The target, glutathione S-transferase 1-like isoform X1 from Watersipora subatra: MLVRRKMASQMKLTYFGGKGRAEATRLLFKLAGKDFIDCRLTKEEWAEFKPSTPKEQLPVLEVDGKMICESNAIARYVARELNLYGSSNWEAAVVDMIVDSCSGIFEQAVHVYLAKTEEEKVEAVKKTAEVLQSTEKLAVQLKKGKFILGDEASLADTALYSIIELLQELQKDLKMDEYPTISELIKNYIEIPAVADWLKTRPDNK

The starting design, a 77-residue minibinder: MRFLLRNRLSGSISAEILQFFLDRLEEIVEKYRENGNDDVEEDLEELEEEYEYFMMMFGDGDYSDELDEAVEEYRSQ

Folding the sequences together gives this model.
């Protein structure tokens, strides 16, 4: 006997309460209007859950009895499921170029926070500016419309927004004036009704 | 145990974060030993809260307990 209806895959994203490594994926679900389980663990709950995860790390995505690790692999999986990854192999490569550039920005943002001396902070801020400038140059070359791929947002725009949001939390004095293409993409992204609604209603993990 | 943990700290962002907080723990302990600082528990609690905040906001769950364990090891001496 065949199953009469295929249940829509219920996807469960597990992370901590913060934005961190999970917010890009949360935004993909919201952008597409797709329900998901937004599981936010306390430190104590993580201790219990940790042994069951592929690398003893978060985030993880559970779908159809499978568990996916690595935040960017999760985001790419979800973007494919939700048609937010472009419509061709070339467009998927464009998305990947942006996503992978965002990973470099995250590492620099952490180094700004961890700087112990003024000399280290100045150097970390300088390196962050260099990665942002190379990402801006890439965005200038790739942007086809209101968003990277054209008239509709994808994982590329989501990754840009989420990484800049994190960077601004770690580097409060960051000015985006020198990155006008990234700034325009972010402005357009936060004006999408589903995104704007999420930014107003999302949990505030204090 | 700390020796083994310390040997695993190189090469990742999570390890760099933990090492940063362990270095700050050593600074607190040195301050207390030099000055007999009565507010050492406040400093330790602030350090633990800052590390937990960082883990909850940016972490991957790796090394989630290691700072707390180091602080408890100090407290038990």

Binder helices 2 and 3 meet a largely hydrophobic target surface that includes Val110, Tyr113, Leu114, Leu166 and Leu170. The following binder loop runs past target Arg21, Gln57 and Leu58, and helix 4 reaches target Lys43.

All structures and outcomes here are computed, not measured. Each mutant applies its edits to the parent, the best binder design so far.

## Mutant 1

Ser14Asp, Glu52Asp, Met57Asn and Ser64Leu together make binding more likely, by the model. Previously idle, position 14 forms a salt bridge with target Arg21. Positions 52 and 64 only grazed the target; now the aspartate pairs with its Lys43, and the leucine rests against its Phe16 and Lys43. Position 57 keeps its backbone hydrogen bond to target Gly20. Charge pairing and hydrophobic burial probably help, though no edit is isolated. This mutant becomes the parent.

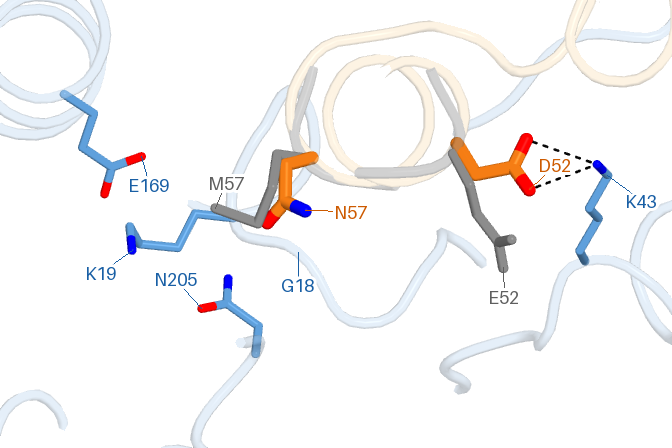
Met57Asn and Glu52Asp, with old side chains gray and new ones orange, near target Gly18, Lys19 and Lys43 in blue. Only one of the repeated predictions is pictured each time, with dashes for its possible hydrogen bonds; the description keeps to bonds found in a majority of the models.

## Mutant 2

Glu16Tyr, Glu50Ile, Phe54Tyr and Asp62Tyr leave the modelled chance of binding about the same. Hydrogen bonds to target His111 and Tyr113 disappear, as does binder Asp60's salt bridge, while the new rings lie against target His111, Tyr113, Glu56 and Gln57. Packing may offset the polar losses. The parent stays.

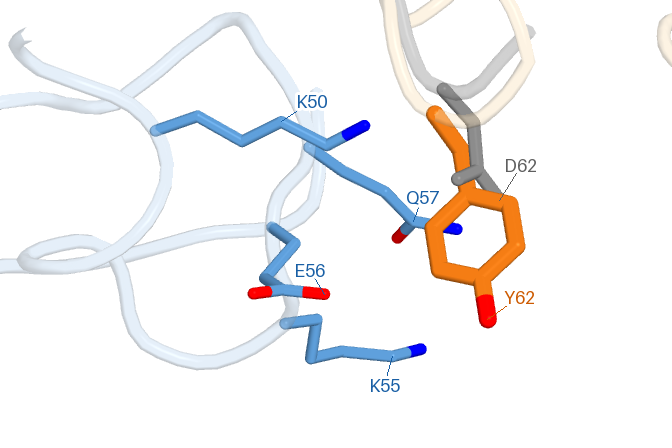
Asp62Tyr beside target Lys50, Glu56 and Gln57.

## Mutant 3

With Ile17Tyr, Phe20Trp, Phe58Trp and Asp60Ser, the model finds binding far less likely. Position 17 loses target Val110, and serine cannot form a salt bridge with target Arg21. Both tryptophans add contacts, so touching more of the target is no guarantee of improvement. Crowding or the lost charge may be responsible.

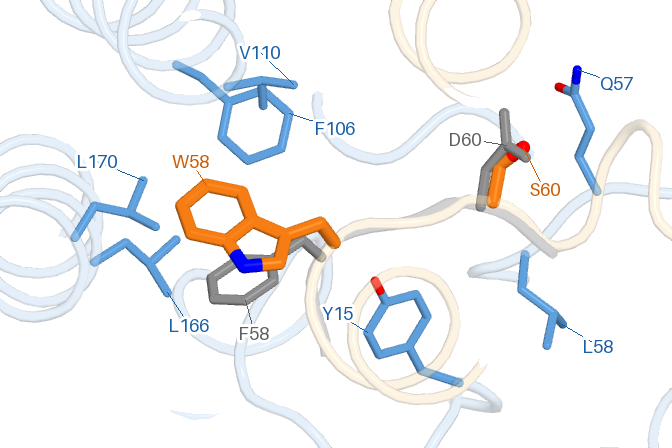
Phe58Trp and Asp60Ser among target Gln57, Phe106, Val110 and Leu166.

## Mutant 4

Phe21Leu and Phe54Val make the design much less likely to bind, by the model. In the parent, both rings touch target Tyr113. The leucine loses that contact, while the valine keeps it but no longer reaches target Leu170. The smaller side chains may leave this hydrophobic patch underfilled.

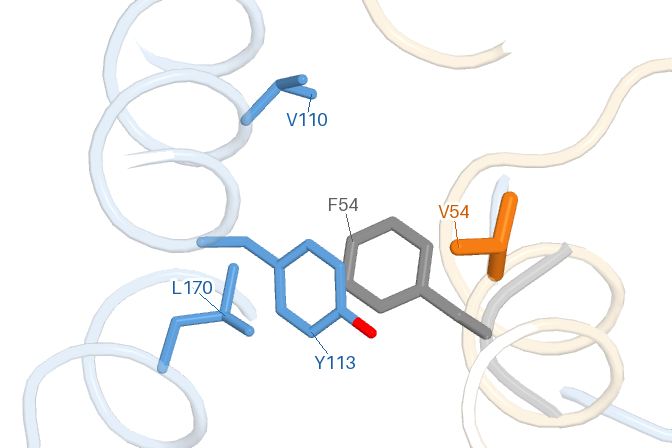
Phe54Val facing target Val110, Tyr113 and Leu170.

## Mutant 5

Combining Phe21Leu, Asp52Gly, Phe54Ala and Leu64Glu sharply lowers the predicted likelihood of binding. Positions 21 and 54 largely release target Tyr113, and glycine gives up the salt bridge to target Lys43. The glutamate leaves target Phe16 and Lys43 for Trp46 and Lys50, but its new charge pair apparently cannot cover the losses.

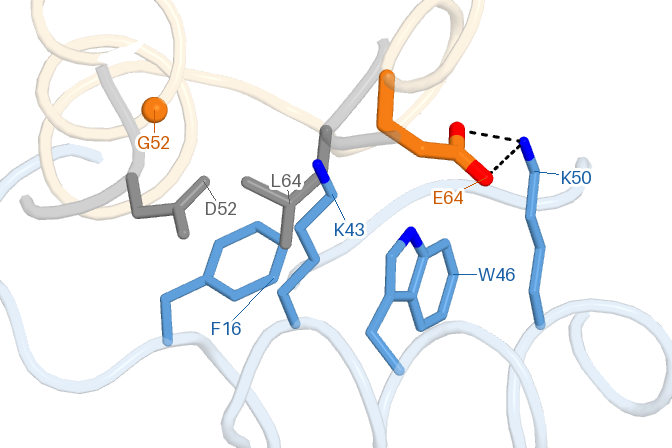
Leu64Glu and Asp52Gly with target Phe16, Lys43, Trp46 and Lys50.

## Mutant 6

Asp52Ser, Phe58Ser, Asp60Pro and Leu64Gly give a mutant the model considers far less likely to bind. Position 58 loses target Phe106, Leu166 and Leu170, position 64 disengages, and positions 52 and 60 lose their salt bridges. Proline also lacks the amide hydrogen, which may explain why the backbone bond to target Leu58 vanishes.

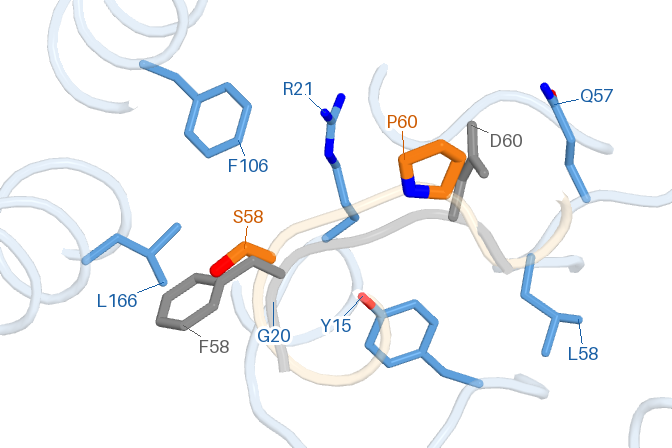
Phe58Ser and Asp60Pro near target Arg21, Leu58, Phe106 and Leu166.

## Mutant 7

After Ile13Met and Asp60Trp, binding is less likely in the model. Position 13 trades target His111 for Phe106. Tryptophan preserves the backbone bond to target Leu58, but target Arg21 loses its salt bridges to binder positions 60 and 14. Leaving that arginine unpaired is a plausible cost.

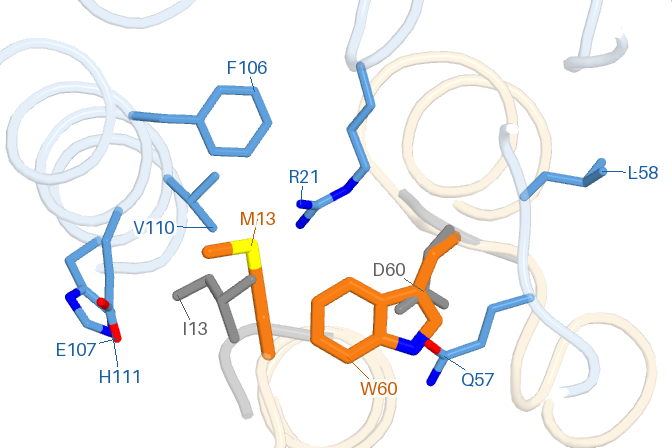
Asp60Trp and Ile13Met with target Arg21, Gln57, Phe106 and Val110.

## Mutant 8

Glu16Leu and Asp52Pro reduce the computed chance of binding. Leucine removes a negative charge near target Glu107, but also the hydrogen bond to target His111. Proline forfeits the salt bridge to target Lys43 and may distort binder helix 3. Any relief from repulsion seems outweighed.

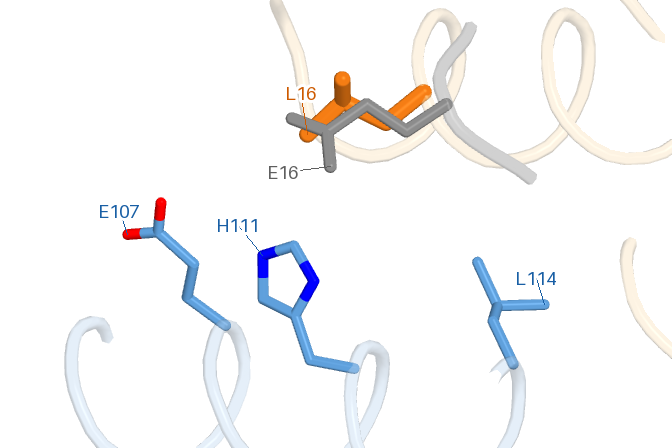
Glu16Leu beside target Glu107, His111 and Leu114.

## Mutant 9

The mutant with Met56Gln and Asn57Trp is less likely to bind, by the model. Glutamine retains target Phe16 but loses Thr42 and Lys43. Tryptophan spreads across target Gly18, Lys19, Leu166 and Glu169, while the binder loop loses polar links to target Arg21 and Lys50. The bulky ring may displace that loop.

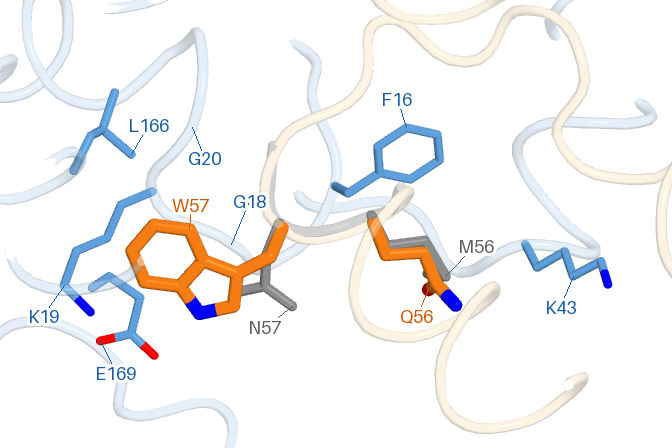
Asn57Trp and Met56Gln among target Phe16, Lys19, Lys43 and Glu169.

## Mutant 10

Asp60Glu with Gly61Tyr makes binding far less likely in the prediction. Glutamate still pairs with target Arg21, yet the backbone hydrogen bonds from these positions to target Leu58 and Trp46 are gone. Keeping the charge is not enough here: the loop's shape may depend on a short aspartate, a flexible glycine, or both.

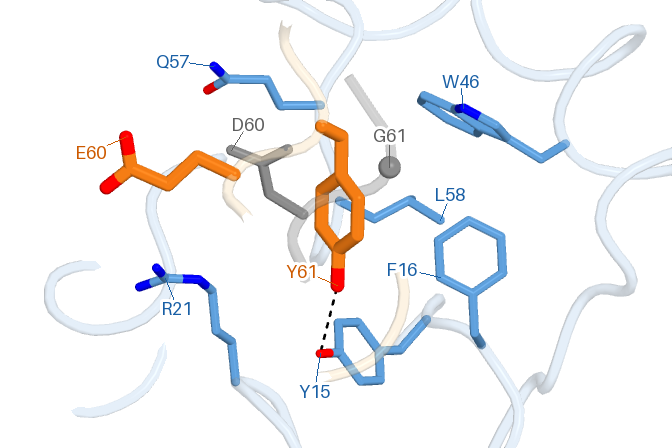
Asp60Glu and Gly61Tyr near target Arg21, Trp46 and Leu58.

## Mutant 11

For Phe54Val and Phe58Gln, the model predicts a lower likelihood of binding. Both positions lose target Leu170, and position 58 also loses target Phe106, although its backbone still bonds to target Arg21. A small side chain and a polar one probably cover this nonpolar surface less well than the rings.

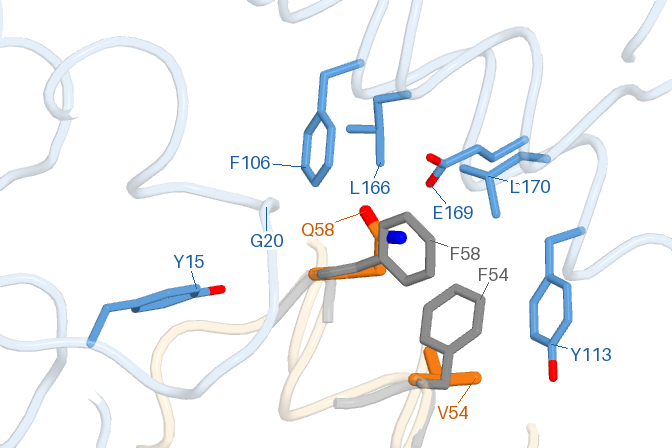
Phe58Gln and Phe54Val facing target Phe106, Tyr113, Leu166 and Leu170.

## Mutant 12

Ile13Leu and Phe20Val yield a design about as likely to bind as the parent, by the model. Position 13 exchanges target His111 for Phe106 and Glu107, and position 20 releases target Lys116. Their hydrophobic contacts with target Val110 and Leu114 survive, which may be sufficient. Neither edit is kept.

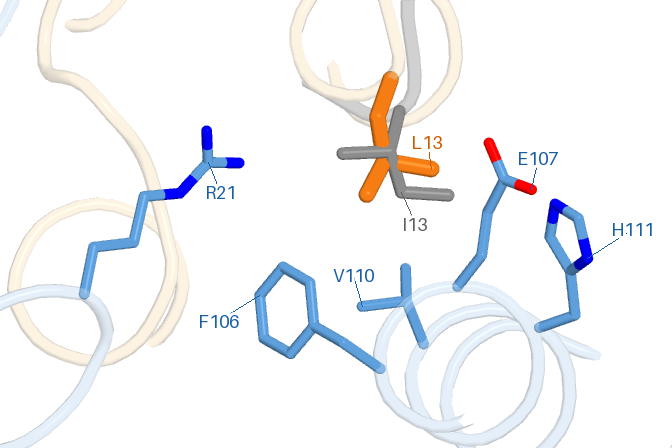
Ile13Leu beside target Phe106, Glu107, Val110 and His111.

## Mutant 13

With Asp60Phe, Leu64Asp, Asp65Tyr and Asp68Trp, the modelled chance of binding falls steeply. Positions 60 and 68 lose salt bridges to target Arg21 and Lys43, position 64 leaves target Phe16 and Lys43, and the tyrosine finds no lasting partner. Aromatic rings seem poor substitutes for acids along this positively charged surface.

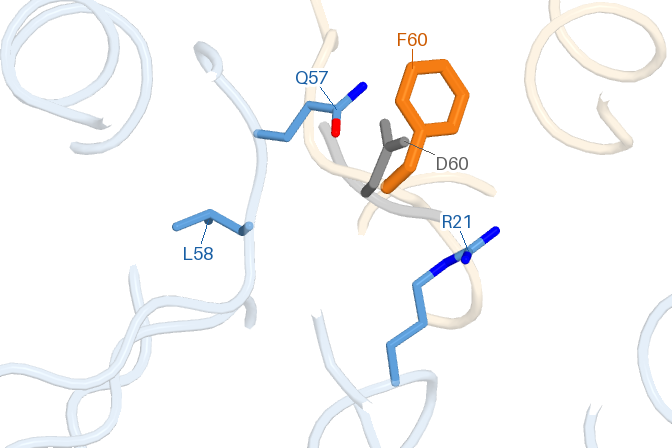
Asp60Phe with target Arg21, Gln57 and Leu58.

## Mutant 14

Ile17Val and Asp62Lys make the design more likely to bind, by the model. Valine keeps target Leu114 but releases Val110, which binder Phe54 now touches. Lysine retains the backbone bond to target Lys50 and still lies against target Gln57, though without the hydrogen bond. Elsewhere, binder Tyr53 and Phe58 gain target Lys206 and Glu169, respectively. The edited residues' own contacts do not explain the gain. Both edits pass into the new parent.

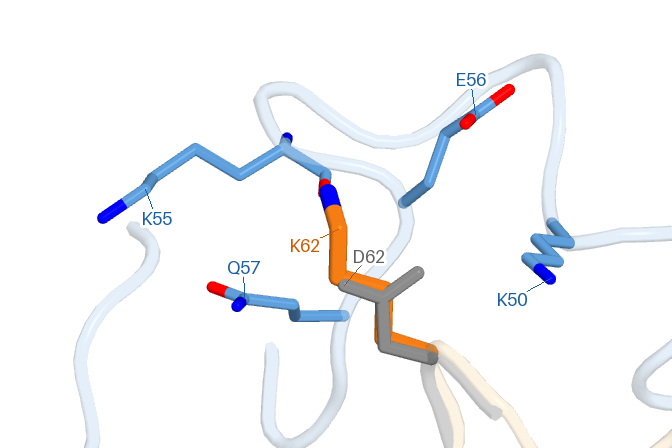
Asp62Lys near target Lys50, Glu56 and Gln57.

## Mutant 15

Glu27Asp and Met56Val leave the predicted likelihood of binding essentially unchanged. Position 27 remains peripheral. Valine keeps target Phe16 and exchanges contact with target Thr42 and Lys43 for a backbone bond to Gly18, perhaps an even trade. The parent is retained.

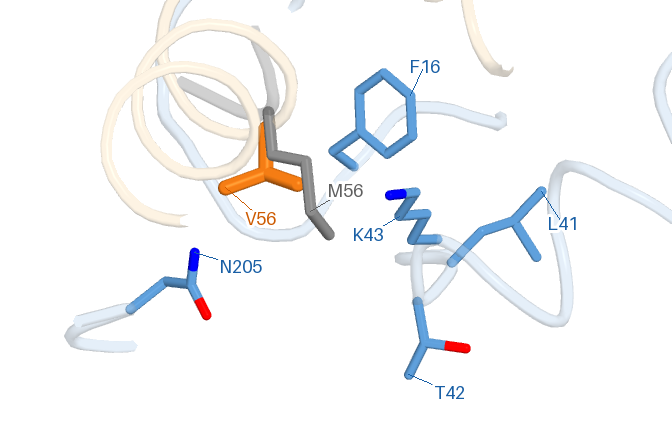
Met56Val beside target Phe16, Thr42 and Lys43.

## Mutant 16

Leu4Ala, Phe20Tyr, Arg33Leu and Tyr53Asp make little difference to the modelled chance of binding. Positions 4 and 33 have no stable target contact before or after, and tyrosine covers target Leu114 and Lys116 as phenylalanine did. Position 53 loses target Lys206, suggesting that this contact is dispensable. These edits are dropped.

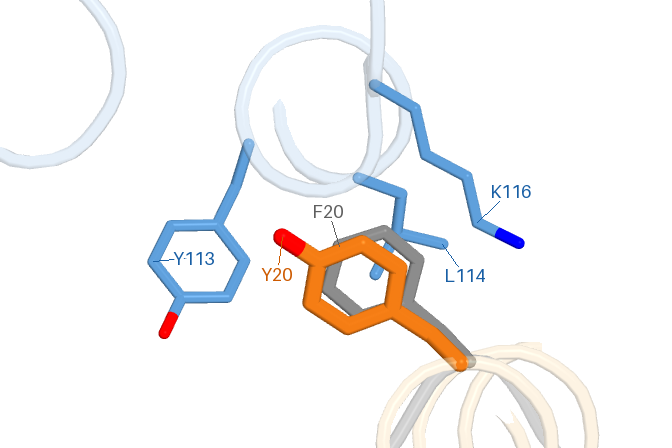
Phe20Tyr with target Tyr113, Leu114 and Lys116.

The best design overall is mutant 14: MRFLLRNRLSGSIDAEVLQFFLDRLEEIVEKYRENGNDDVEEDLEELEEEYDYFMMNFGDGKYLDELDEAVEEYRSQ

It carries Ser14Asp, Ile17Val, Glu52Asp, Met57Asn, Asp62Lys and Ser64Leu. The model finds it more likely to bind than the starting design and predicts its interface with confidence.

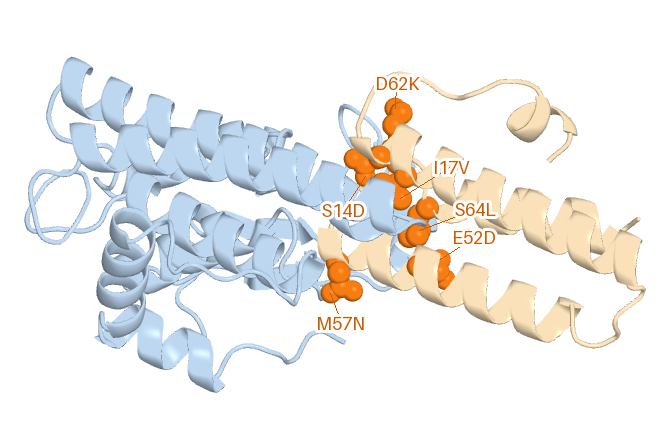
The final complex, with the target pale blue, the binder pale orange and side chains that differ from the start as orange spheres.

## What the predictions favor

Because the edits come in groups, preferences at single positions are inferences. The predictions favor aromatic binder residues on the target's hydrophobic surface: Phe54 against Tyr113 and Leu170, and Phe58 against Leu166 and Leu170. Binder positions 13, 17 and 20 suit hydrophobic side chains, with some freedom in size, while Met56 and Leu64 cover target Phe16.

Acids are favored at binder positions 14 and 60, facing target Arg21, and at 52 and 68, facing target Lys43. Binder residues 57 to 62 attach through backbone hydrogen bonds, with Asp60 and Gly61 best left intact; every mutant replacing Asp60 is predicted to be less likely to bind. The predictions argue against shrinking the rings at 54 and 58, placing proline at 52 or 60, or adding bulky rings at 57, 60 or 61.